# Shaping a minibinder against Excisionase

The target is Excisionase: MEQIKLSEKAERALILSQLNENSAMIIDLDDVALILNCGYDYVQSKISKKPGFPEPVQGINGKSVLFKSGDVIRWVNRQARTRKN

Our starting minibinder: QGLTVSKARLRRLLRPYRRFVIRQYYRALRIAAKEGGGSEEDVREYLRSRPKNFREIVEEIERKLQ

Every structure and every shift in binding here is a computational prediction, with no measurement to confirm it.

## The first helix and the strand before it

We begin with K7R and F20W in the binder's first helix, and the design ranks better. Trp20 lies against target Ser17 and Ile35, as Phe20 did, and its larger ring may cover them more fully. Arg7 keeps the backbone hydrogen bond to target Glu2 but loses the salt bridge. We cannot divide the credit, and both substitutions enter the template, the best design so far, on which we build.

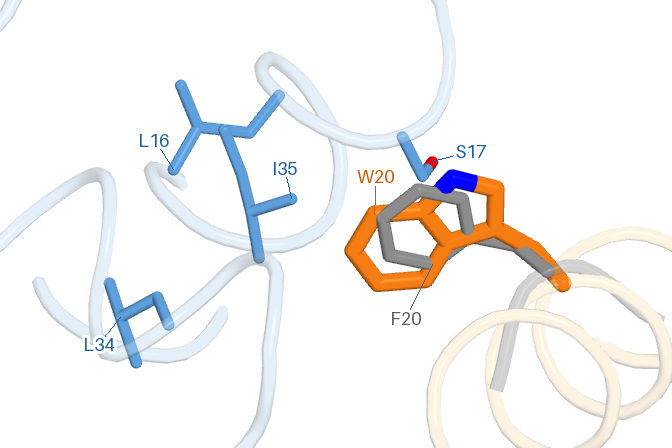
F20W beside target Ser17 and Ile35, with the old side chain gray, the new one orange and target residues blue. Only one of the repeated predictions is pictured each time, with dashes for its possible hydrogen bonds; the description keeps to bonds found in a majority of the models.

With L3A and D42I, computed binding goes down. Ala3 preserves the strand's backbone bonds to target Leu6 and Glu11. In the second helix, however, Ile42 cannot replace the salt bridge from Asp42 to target Lys46, which looks like the costlier change. We keep the template.

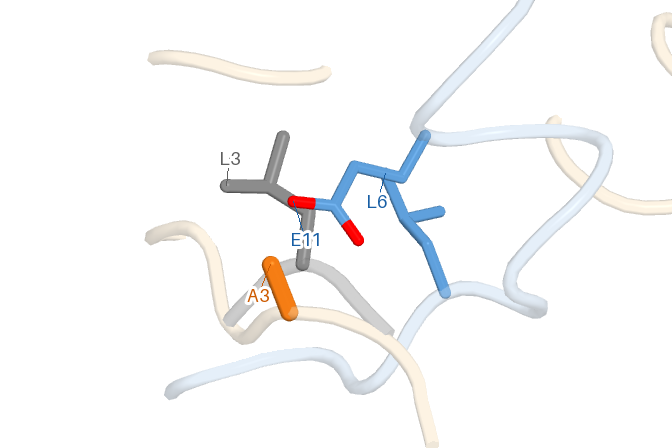
L3A next to target Leu6 and Glu11.

Q1N, L3M and G38N together rank about the same. Met3 adds packing against target Leu6, and the Asn1 backbone bonds to target Glu8, while Asn38 gives up glycine's glancing contact with target Lys50. The extra contacts bring no clear benefit, so nothing carries forward.

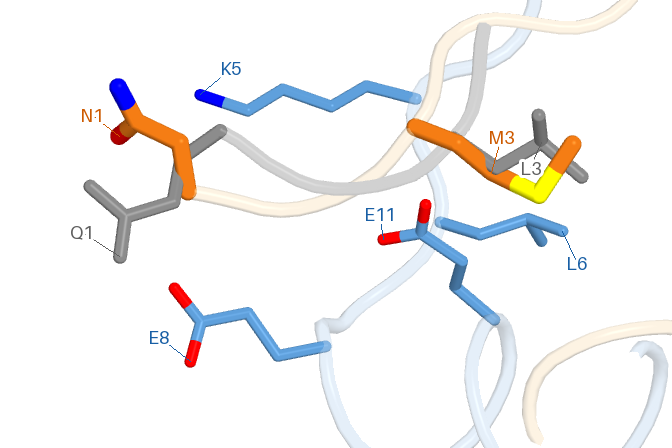
L3M and Q1N with target Lys5, Leu6, Glu8 and Glu11.

Now take Q1M and L10Q. This design ranks far worse and cannot be placed reliably on the target. In the template, Gln1 only grazes the surface, whereas Leu10 rests on target Ile4 and Leu6. A polar amide probably suits that greasy patch poorly.

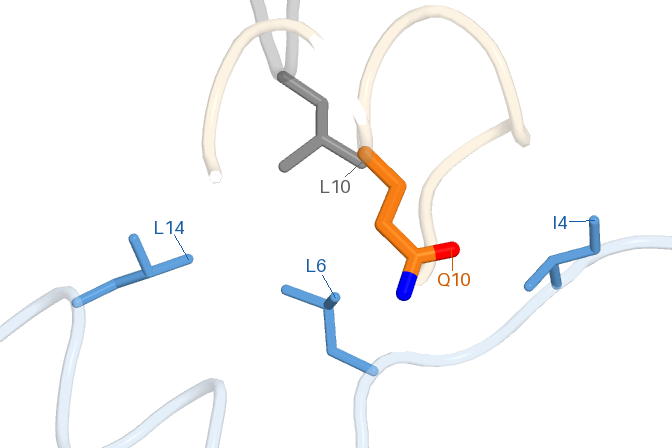
L10Q near target Ile4, Leu6 and Leu14.

When R7K and W20F restore the starting residues, alongside G38D, the modelled interface deteriorates. Lys7 and Phe20 keep the same target partners, and Asp38 finds no lasting one. That fits an advantage for the arginine and tryptophan pair, which we retain, though the new aspartate could also be responsible.

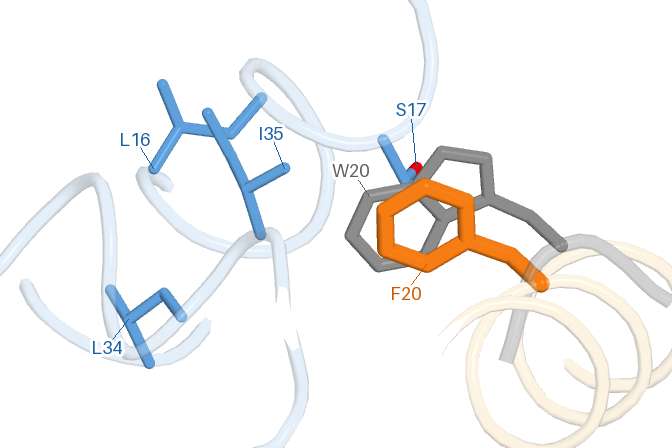
W20F with target Leu16, Ser17, Leu34 and Ile35.

## The third helix and contacts across the bundle

Next come F54L and E60D, and the design ranks worse. Leu54 still touches target Asn37 and adds target Leu34, but the backbone bond to Asn37 disappears. Glu60 hydrogen-bonds to the backbone and side chain of target Ser7, and aspartate, one carbon shorter, apparently cannot reach. Binder Tyr46 and Lys64 also lose their bonds to the target backbone.

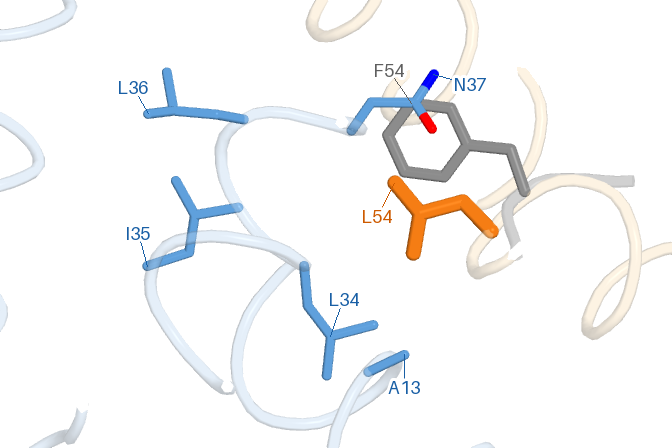
F54L beside target Leu34, Ile35 and Asn37.

W20A with E35W sends computed binding sharply down. Trp35 trades a salt bridge with target Arg83 for packing against target Lys50, Pro51 and Gln79, plus a hydrogen bond to that glutamine. Meanwhile, Ala20 lets go of target Ile35 and scarcely reaches Ser17. Losing the large ring at position 20 plausibly outweighs anything the new ring offers.

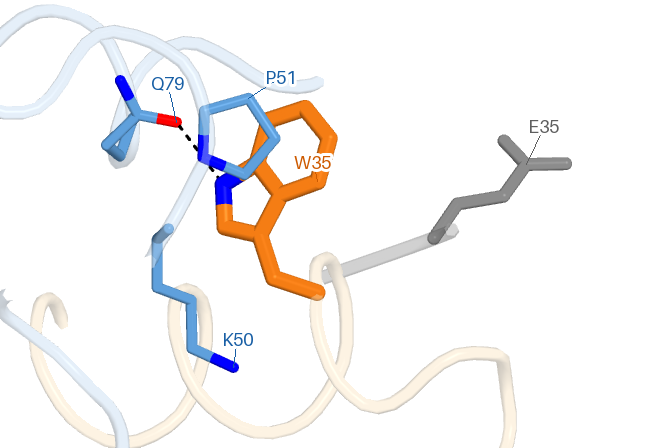
E35W with target Lys50, Pro51 and Gln79, the old binder superimposed on the new pose.

What about K34R, E60D and I61L? The design ranks worse. Arg34 drops the hydrogen bond to target Gln79, Leu61 no longer rests on target Leu14, and Asp60 again fails to bond with target Ser7. Any of these could matter, although E60D has now accompanied a decline in different company.

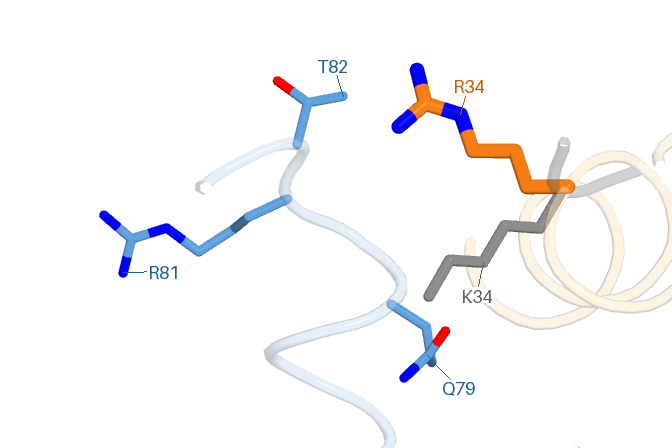
K34R near target Gln79, Arg81 and Thr82.

With Y46N and E60V, the modelled interface deteriorates badly, leaving no trustworthy pose to inspect. The template's Tyr46 lies against target Cys38 and Tyr42 and bonds to the backbone of target Leu36, a span probably too long for asparagine. Valine, for its part, has no polar side chain to offer target Ser7.

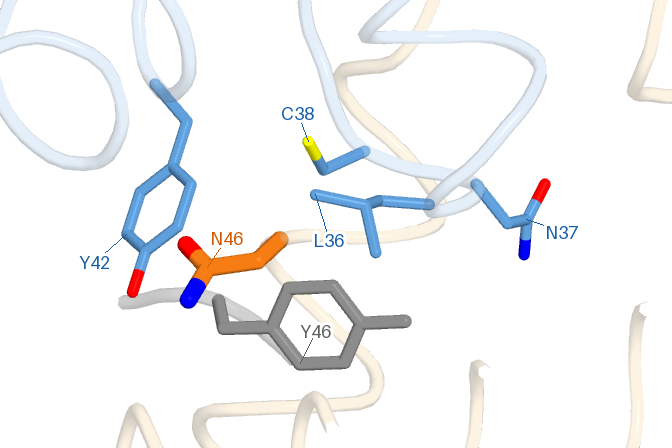
Y46N overlaid on the earlier pose, with target Leu36, Cys38 and Tyr42.

## The strand pairing and the helical face

V5W, F54Y and E56D leave computed binding essentially unchanged. Trp5 keeps its backbone pairing with target Ile4 and spreads over target Leu6, Glu11 and Leu14. Tyr54 gains a bond to the backbone of target Leu34 but loses the one to Asn37, and Asp56 makes no stable contact. Binder Leu3 also loses its pairing with target Leu6, so gains and losses may cancel. The template stands.

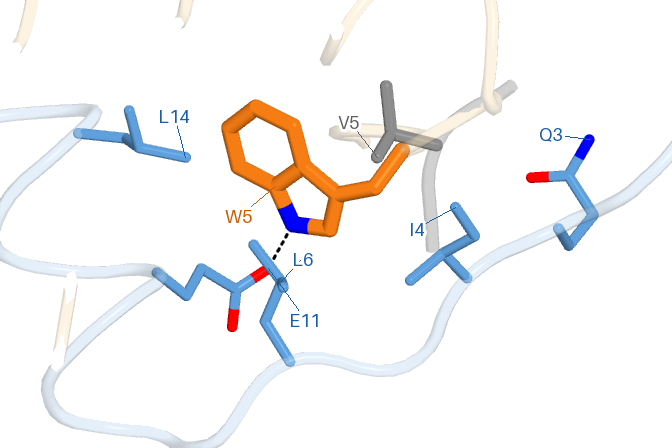
V5W among target Ile4, Leu6, Glu11 and Leu14.

The design carrying S6Y, L13V and E60H ranks far worse, and its position on the target is uncertain. In the template, the Ser6 backbone bonds to target Gln3, Leu13 brushes target Leu14 and Gln18, and Glu60 holds target Ser7. Histidine may be a poor stand-in for that flexible carboxylate, but we cannot exclude the other substitutions.

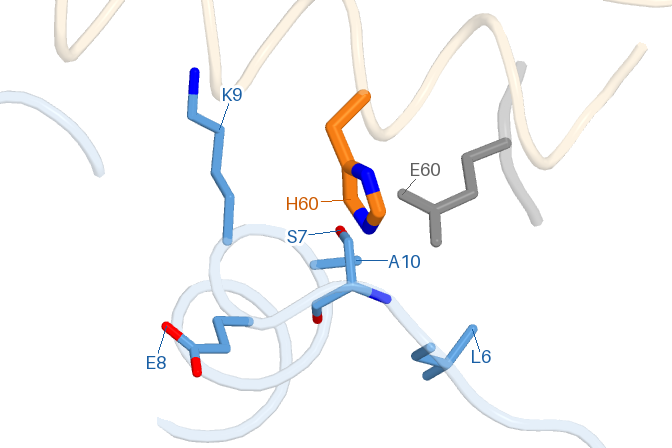
E60H overlaid on the earlier pose, near target Ser7, Lys9 and Ala10.

For T4N, Y17R and W20Y, computed binding goes down steeply, and again no dependable pose emerges. The template's Tyr17 covers target Ala13, Leu14 and Ser17, a largely nonpolar patch where arginine's charge would probably be costly to bury. Shrinking Trp20, or disturbing the contact between Thr4 and target Gln3, may add to the cost.

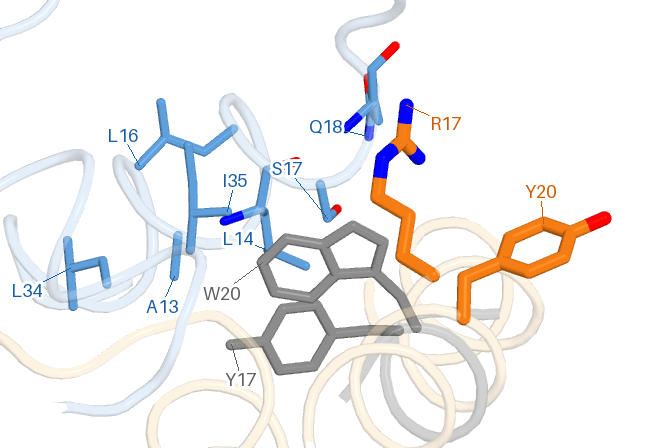
Y17R and W20Y overlaid on the earlier pose, with target Ala13, Leu14, Ser17 and Ile35.

## Around target Asn37, Lys46 and Lys50

Now we pair L3M with P51S, and the modelled interface improves. Pro51 simply leans on target Asn37 and Cys38. Serine brings a backbone NH, which proline lacks, and a hydroxyl, and this binder loop now hydrogen-bonds to Asn37 through backbone and side chain. Met3 again adds packing against target Leu6. Since L3M appeared earlier without a net gain, serine is the likelier contributor, though neither is tested alone. Both join the template.

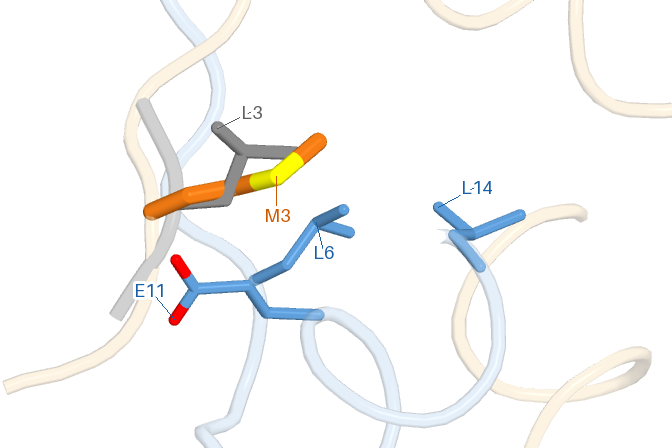
L3M beside target Leu6, Glu11 and Leu14.

Against this new template, Q24H with E45K ranks worse. His24 touches target Ile35 but lacks glutamine's hydrogen bond to its backbone. Lys45 gives up packing against target Tyr42 and replaces a salt bridge to target Lys46 with neighbouring positive charges. Repulsion is a reasonable explanation, and we keep neither substitution.

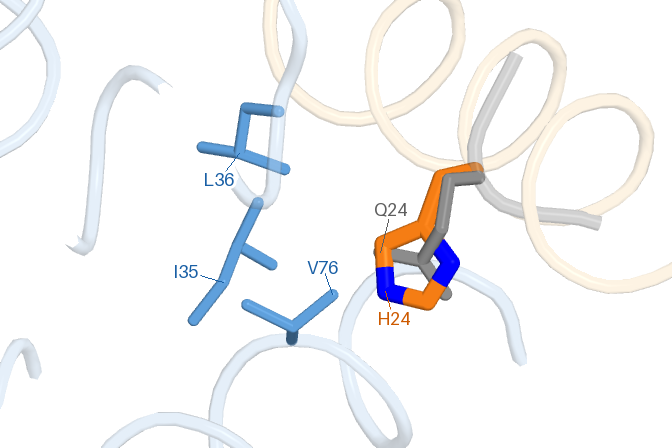
Q24H with target Ile35, Leu36 and Val76.

M3S and Y26I rank about level with the template. Ser3 sheds methionine's packing but keeps the backbone bonds and adds a side-chain bond to target Glu11. Position 26 has no persistent target contact before or after. Position 3 thus seems to work mainly through its backbone, and Met3 and Tyr26 stay.

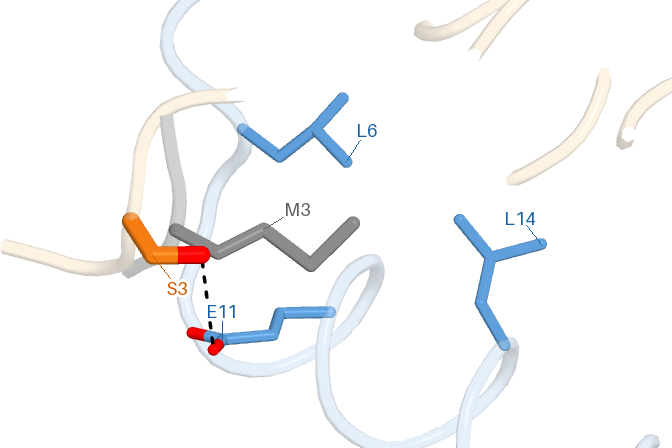
M3S next to target Leu6, Glu11 and Leu14.

With Y17F, I31V and F54H, computed binding goes up. Phe17 covers the same patch as tyrosine, suggesting the hydroxyl is dispensable. The smaller Val31 retains contact with target Lys50, Trp75, Val76 and Gln79, and its neighbour Ala32 gains a backbone bond to Lys50. His54 keeps its hold on target Asn37 and adds a bond to the backbone of target Leu34, although binder Ser51 loses its side-chain bond. The three substitutions enter the template together, with their separate effects unknown.

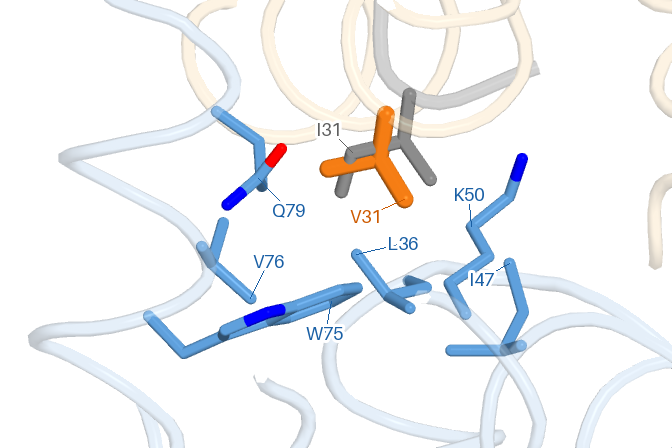
I31V among target Lys50, Trp75, Val76 and Gln79.

## The interface as a whole

That template is our best design overall, ranking far better than the start: QGMTVSRARLRRLLRPFRRWVIRQYYRALRVAAKEGGGSEEDVREYLRSRSKNHREIVEEIERKLQ

It carries L3M, K7R, Y17F, F20W, I31V, P51S and F54H.

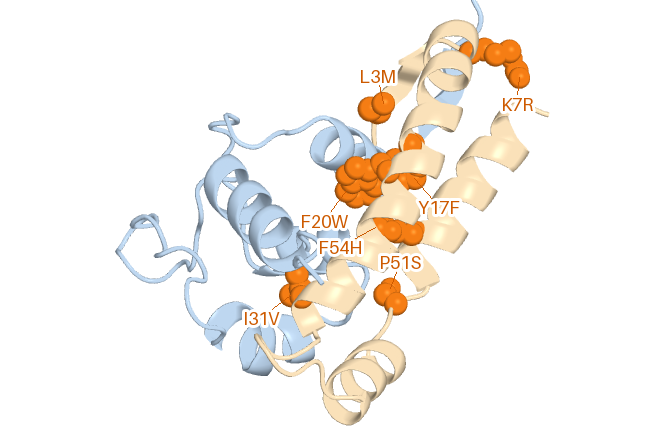
The final complex, with the target pale blue, the binder pale orange and side chains that differ from the start as orange spheres.

So what does Excisionase want? The predictions favor a binder whose backbone at positions 3, 5 and 7 pairs with target Leu6, Ile4 and Glu2, with some freedom in the side chains. They favor nonpolar cover along the first helix: leucine at 10, an aromatic ring at 17, tryptophan at 20 and a branched aliphatic residue at 31.

Around target Leu34 to Tyr42, they favor a binder with tyrosine at 46, a residue such as serine with a free backbone NH at 51, and a ring that can hydrogen-bond at 54. They also favor acidic residues at binder positions 42 and 45, facing target Lys46, and a full-length glutamate at 60, reaching target Ser7.

Because the substitutions always come in groups, each of these preferences is an inference. With that caution, the predictions argue against a polar residue at 10, a charge at 17, small side chains at 20 or 46, a positive charge at 45, and replacing Glu60, even with aspartate.